The target is a PepSY domain-containing protein from an unclassified Sphingomonas, possibly a single domain of it.

Target sequence: MKTLALIATGLMIAPAPARADQPGQDWISIGQAERVLHREGYRLIEIEPEDDHWEGEATRHGRTWDFRMSPKTGRIIAMEPDTD

The starting binder is a helical miniprotein of 93 residues: MEKLIEVIIEIIRDVIELRIQLEKLGAEAKKEGDPRKLEEEFGKTKLKSAKRNLERAKEILPEEEADEALEFYWRLVDIILERKDKILESFNQ

The target's site spans a loop containing Ser29, a helix bearing Ile30, Glu34 and Arg35, and strands bearing Arg43, Leu44, Ile45 and Glu46. The structures are models, so every effect on binding is a prediction.

## Design 1: Ala27

Ala27, in the binder's first helix, has no lasting target contact. With glutamate in its place, is the binder better, worse or equivalent?

Prediction: Equivalent. Glutamate also finds no partner, which probably explains the tolerance.

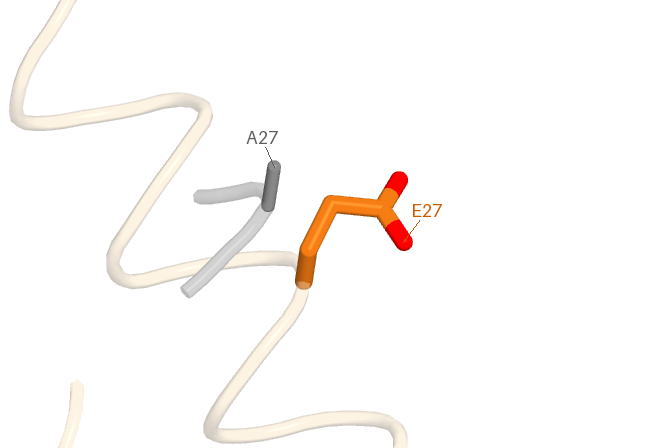
Glutamate in place of Ala27, with no target residue nearby; close-ups show old side chains gray, new ones orange and target residues blue. Dashes in these pictures mark polar contacts in a single prediction; the description keeps to bonds found in a majority of the models.

## Design 2: Ala50

Ala50, in the binder's second helix, grazes target Leu44 and Ile45. Is leucine in its place likely to reinforce the interaction?

Prediction: No, it is likely to undermine it severely. The model finds no reliable binding arrangement, suggesting that leucine is too bulky here.

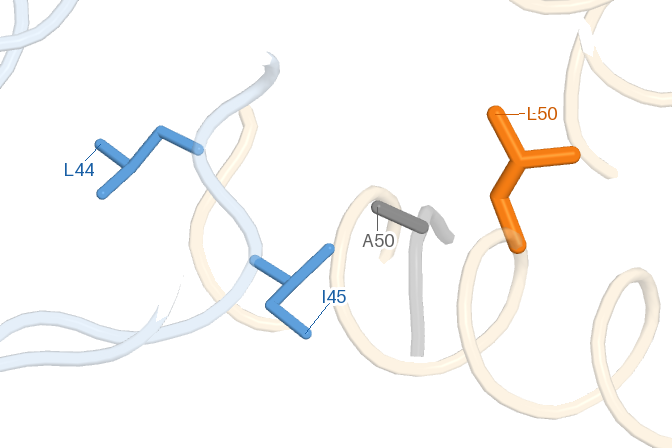
Leucine in place of Ala50, overlaid on the earlier pose beside target Leu44 and Ile45.

## Design 3: Glu39

Binder Glu39 rests against and hydrogen-bonds to target Ser29, and forms a salt bridge with target Arg35. Does lysine in its place make a poorer binder?

Prediction: Yes, far poorer. No dependable pose emerges. Reversing the charge probably turns attraction to Arg35 into repulsion.

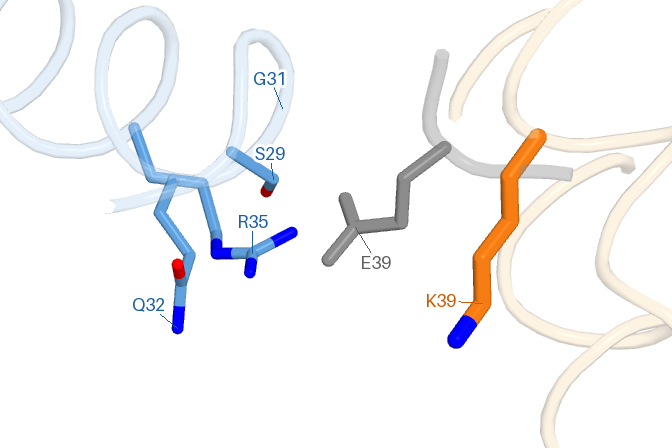
Lysine in place of Glu39, with target Ser29, Gly31, Gln32 and Arg35.

## Design 4: Leu81

Leu81, in the binder's third helix, lies against target Glu34. Would glutamate in its place bind better or worse?

Prediction: Worse. The two negative charges now sit close together and probably repel. Binder Lys58 gains a hydrogen bond to target Thr64, but binder Lys46, Asp78 and Asp85 lose their links to the target's Leu44 backbone, His38 and Arg35, respectively.

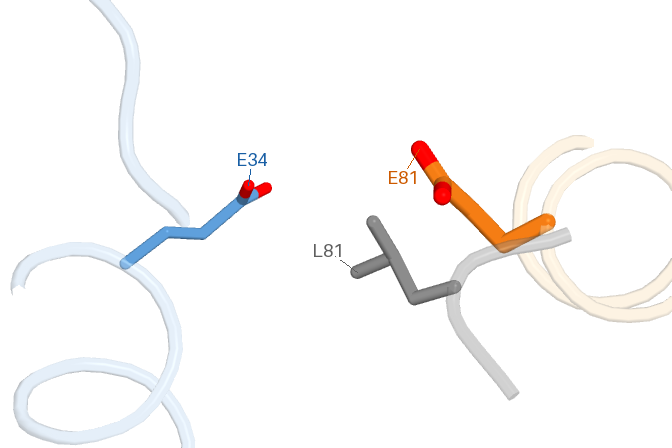
Glutamate in place of Leu81, beside target Glu34.

## Design 5: Leu54

Binder Leu54 leans on target Ile45. Does valine in its place improve affinity?

Prediction: No, affinity is steady. The shorter valine loses that contact. Binder Lys51 loses its salt bridge to target Glu46 while binder Glu71 gains one to target Arg43, so the changes may offset each other.

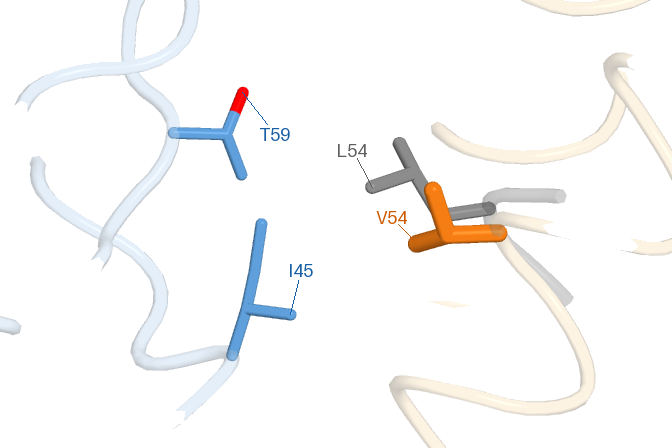
Valine in place of Leu54, with target Ile45 and Thr59.

## Design 6: Leu47

Leu47, in the binder's second helix, presses against target Leu44 and Ile45. With alanine in its place, is the binder better, worse or equivalent?

Prediction: Better, and this becomes the best design so far. Alanine still touches target Leu44. Binder Lys51 adds packing against target Glu46 and a salt bridge to target Glu57, and binder Glu40 meets target Ser29, though binder Asp78 loses its hydrogen bond to target His38. The smaller side chain may let the helix settle more snugly.

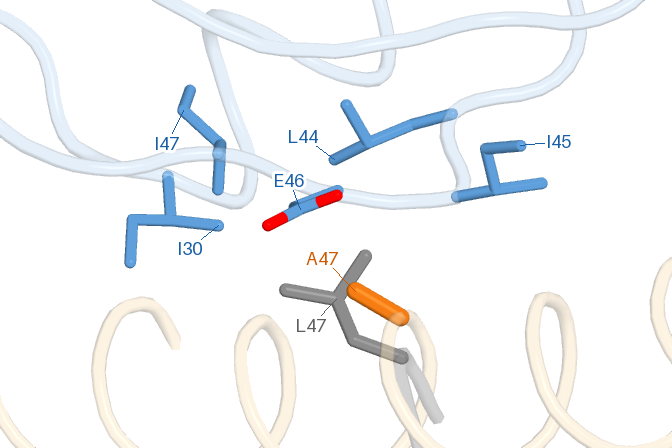
Alanine in place of Leu47, with target Ile30, Leu44, Ile45 and Glu46.

## Design 7: Asp67

With Ala47 carried forward, binder Asp67 only brushes target Gly62. Is glutamate in its place likely to reinforce the interaction?

Prediction: No, it is likely left as is. Glutamate keeps the charge and makes no lasting contact, suggesting a peripheral position.

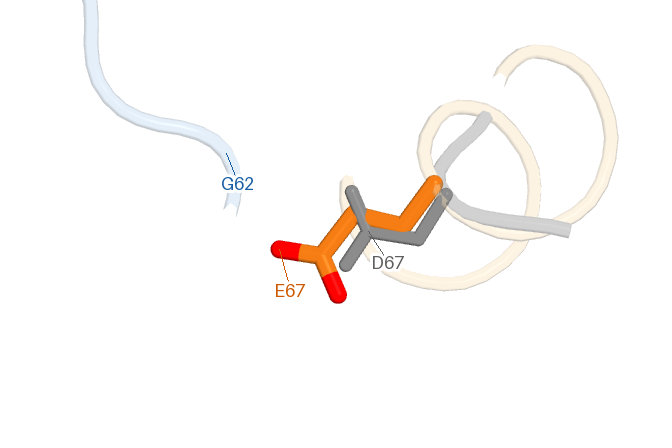
Glutamate in place of Asp67, near target Gly62.

## Design 8: Ala50

Binder Ala50 now sits against target Ile45. Does methionine in its place make a poorer binder than the best design so far?

Prediction: Yes, far poorer. Methionine reaches target Leu44 as well as Ile45, but contacts shift elsewhere. Binder Glu39 trades its salt bridge to target Arg35 for contacts with target Ile30 and Gly31, while binder Glu40 and Lys44 lose target Ser29 and Ile30, respectively. Even a flexible large side chain seems to displace the helix.

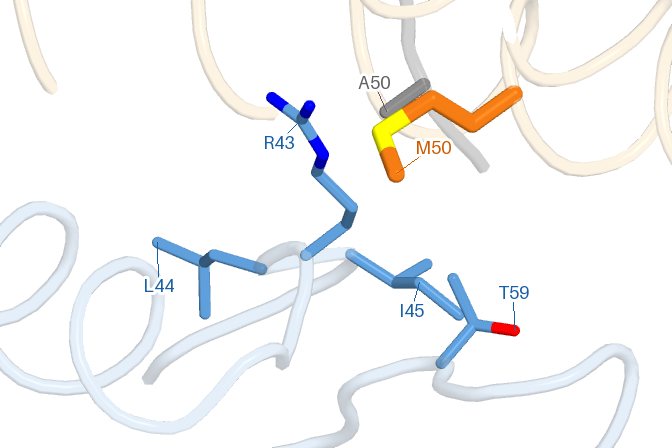
Methionine in place of Ala50, with target Arg43, Leu44, Ile45 and Thr59.

## Design 9: Glu40

Glu40, in the binder's second helix, rests on target Ser29. Would aspartate in its place bind better or worse?

Prediction: Far better, making this the best design so far. Aspartate nestles against target Ile30 and hydrogen-bonds to its backbone, although binder Lys51 no longer packs against target Glu46. The shorter side chain probably positions its carboxylate well for a backbone NH at the start of the target's helix.

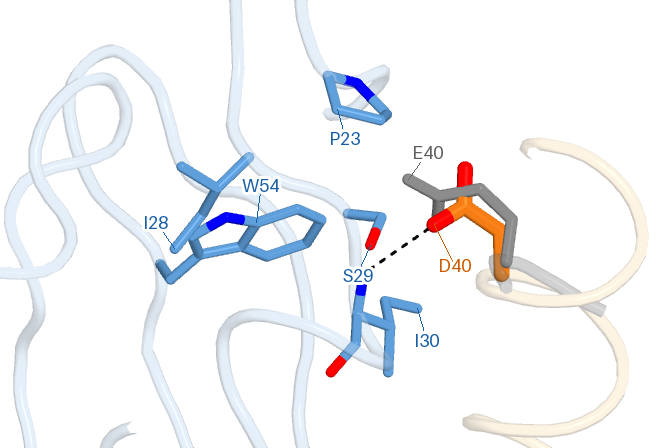
Aspartate in place of Glu40, with target Ile28, Ser29 and Ile30.

## Design 10: Trp74

The binder now carries Ala47 and Asp40. Its Trp74 covers target Arg43 and Ile45. Does phenylalanine in its place improve affinity?

Prediction: No, affinity is steady. The smaller ring keeps target Arg43 and exchanges Ile45 for Thr59, so either aromatic seems adequate.

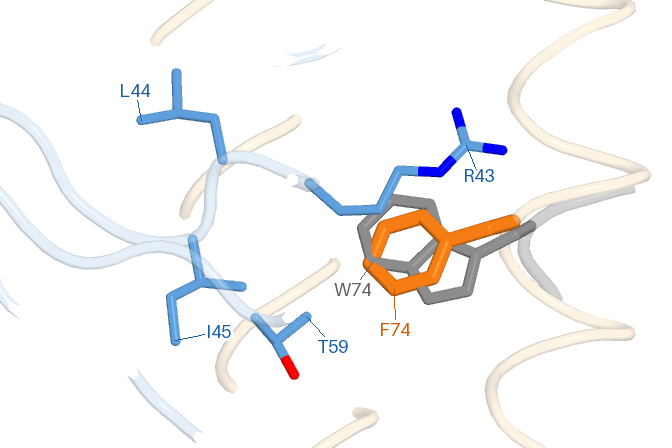
Phenylalanine in place of Trp74, with target Arg43, Ile45 and Thr59.

## Design 11: Asp67

Binder Asp67 still skims target Gly62. With glutamate in its place, now alongside Asp40, is the binder better, worse or equivalent?

Prediction: Equivalent. Glutamate again has no steady partner. Binder Arg36 gains a hydrogen bond to the target's Gln25 backbone, with no evident benefit.

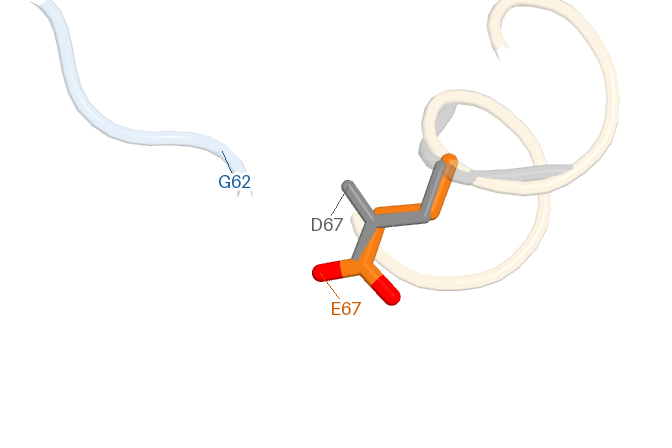
Glutamate in place of Asp67, near target Gly62.

## Design 12: Glu39

Binder Glu39 touches target Ser29, pairs with target Arg35 and shares a backbone-to-backbone hydrogen bond with target Gly31. Is threonine in its place likely to reinforce the interaction?

Prediction: No, it is likely to undermine it severely. Threonine only grazes target Ser29, Ile30 and Gly31. Like lysine, it lacks the negative charge that probably holds this position to Arg35.

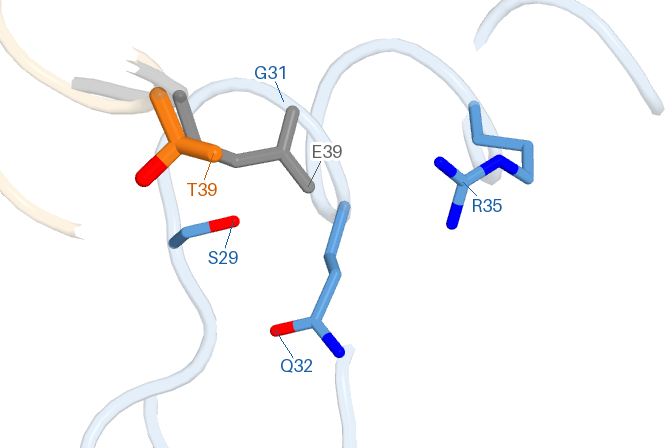
Threonine in place of Glu39, with target Ser29, Gly31, Gln32 and Arg35.

## Design 13: Ala50

Binder Ala50 remains against target Ile45. Does isoleucine in its place make a poorer binder?

Prediction: Yes, far poorer. The model yields no trustworthy pose. Leucine, methionine and isoleucine differ in shape but all exceed alanine in size, pointing to a shortage of room.

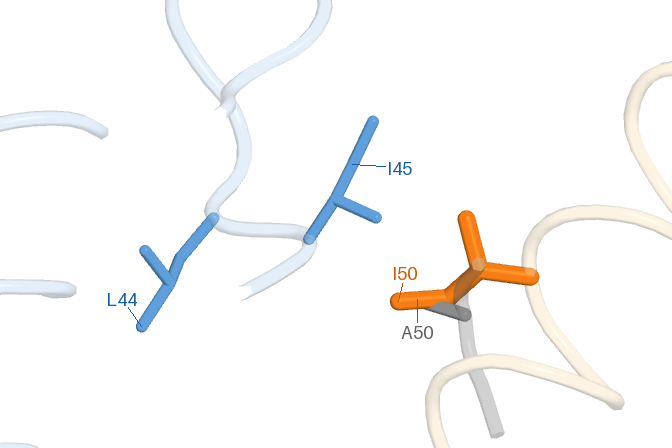
Isoleucine in place of Ala50, with target Leu44 and Ile45.

## Design 14: Lys48

Binder Lys48 makes only glancing contact with target Ile45. Would leucine in its place bind better or worse?

Prediction: Neither; about the same. Leucine is equally marginal, probably too distant to bury much surface. The hydrogen bond from binder Arg36 to the target's Gln25 backbone reappears.

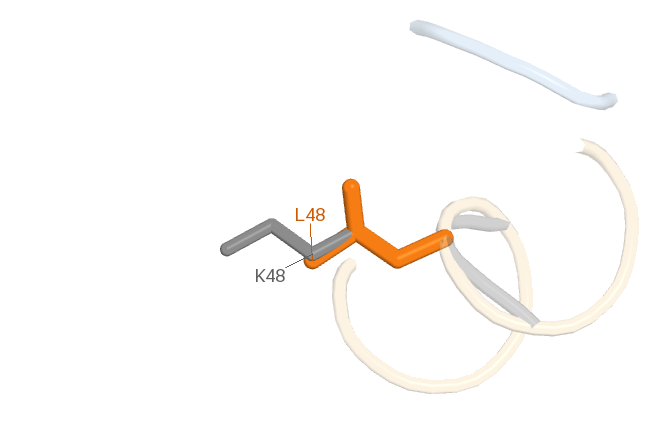
Leucine in place of Lys48, with no target residue close enough to draw.

## Design 15: Lys44

Binder Lys44 lies against target Ile30. Does leucine in its place improve affinity?

Prediction: No, affinity is steady. Leucine keeps the contact, suggesting that lysine contributes through its hydrocarbon stem more than its charge.

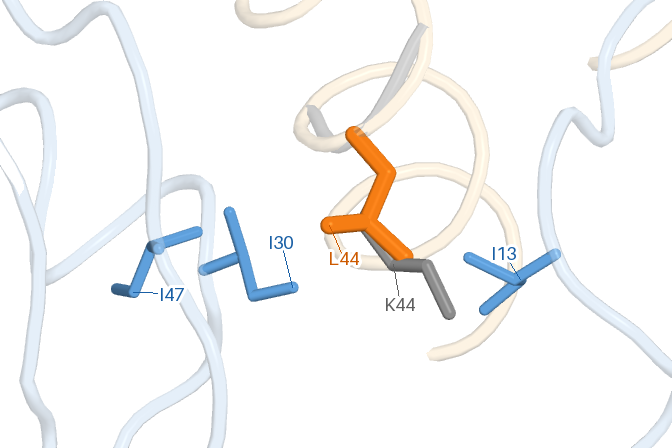
Leucine in place of Lys44, with the old binder overlaid on the new pose near target Ile30 and Ile47.

## Design 16: Arg75

Arg75, in the binder's third helix, has no stable target contact. With glutamate in its place, is the binder better, worse or equivalent?

Prediction: Equivalent. Glutamate also stays unengaged, which probably makes the charge reversal harmless. Binder Arg36 again reaches the target's Gln25 backbone.

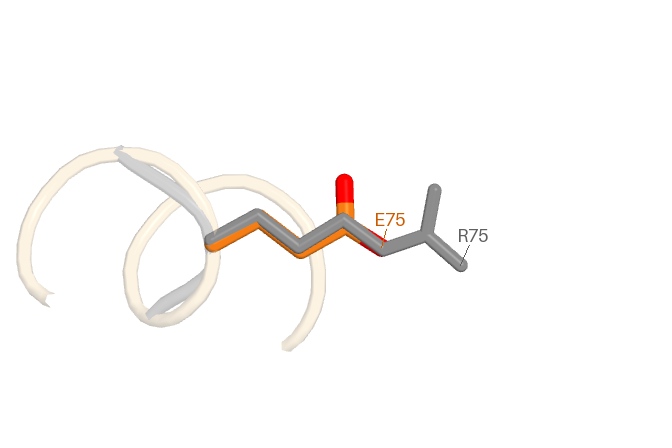
Glutamate in place of Arg75, with no target residue nearby.

## What this target wants

The best design overall has alanine in place of Leu47 and aspartate in place of Glu40. It is predicted to bind far better than the starting binder, with a confidently modeled interface.

Final sequence: MEKLIEVIIEIIRDVIELRIQLEKLGAEAKKEGDPRKLEDEFGKTKAKSAKRNLERAKEILPEEEADEALEFYWRLVDIILERKDKILESFNQ

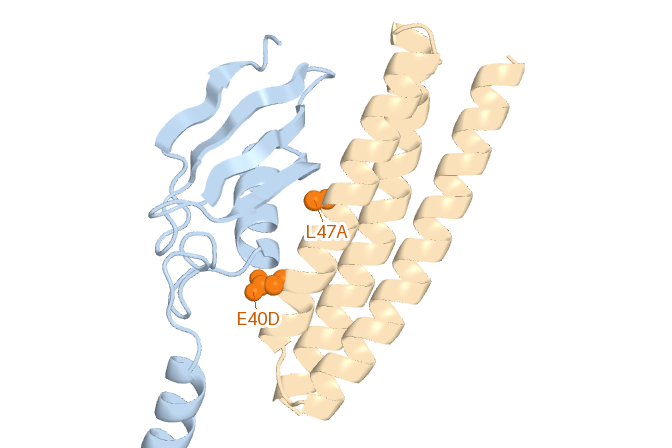
The final complex, with the target pale blue, the binder pale orange and the substituted side chains, Asp40 and Ala47, as orange spheres.

The predictions favor small side chains at binder positions 47 and 50, facing target Leu44 and Ile45. They also favor aspartate at binder position 40 for the target's Ile30 backbone, and glutamate at 39 for target Arg35. Binder position 74 accepts either tested aromatic against target Arg43, and position 44 accepts lysine or leucine against target Ile30.

Modeled salt bridges surround these contacts, though the binder residues forming them are untested by substitution. Binder Lys46 and Lys84 pair with target Glu34, binder Lys51 with target Glu46 and Glu57, binder Asp78 with target Arg43, and binder Asp85 with target Arg35.

The substitutions tried at binder positions 27, 48, 54, 67 and 75 make little predicted difference. The predictions argue against bulk at binder position 50, losing the acid at 39, and placing a negative charge at 81, where leucine suits the approach to target Glu34.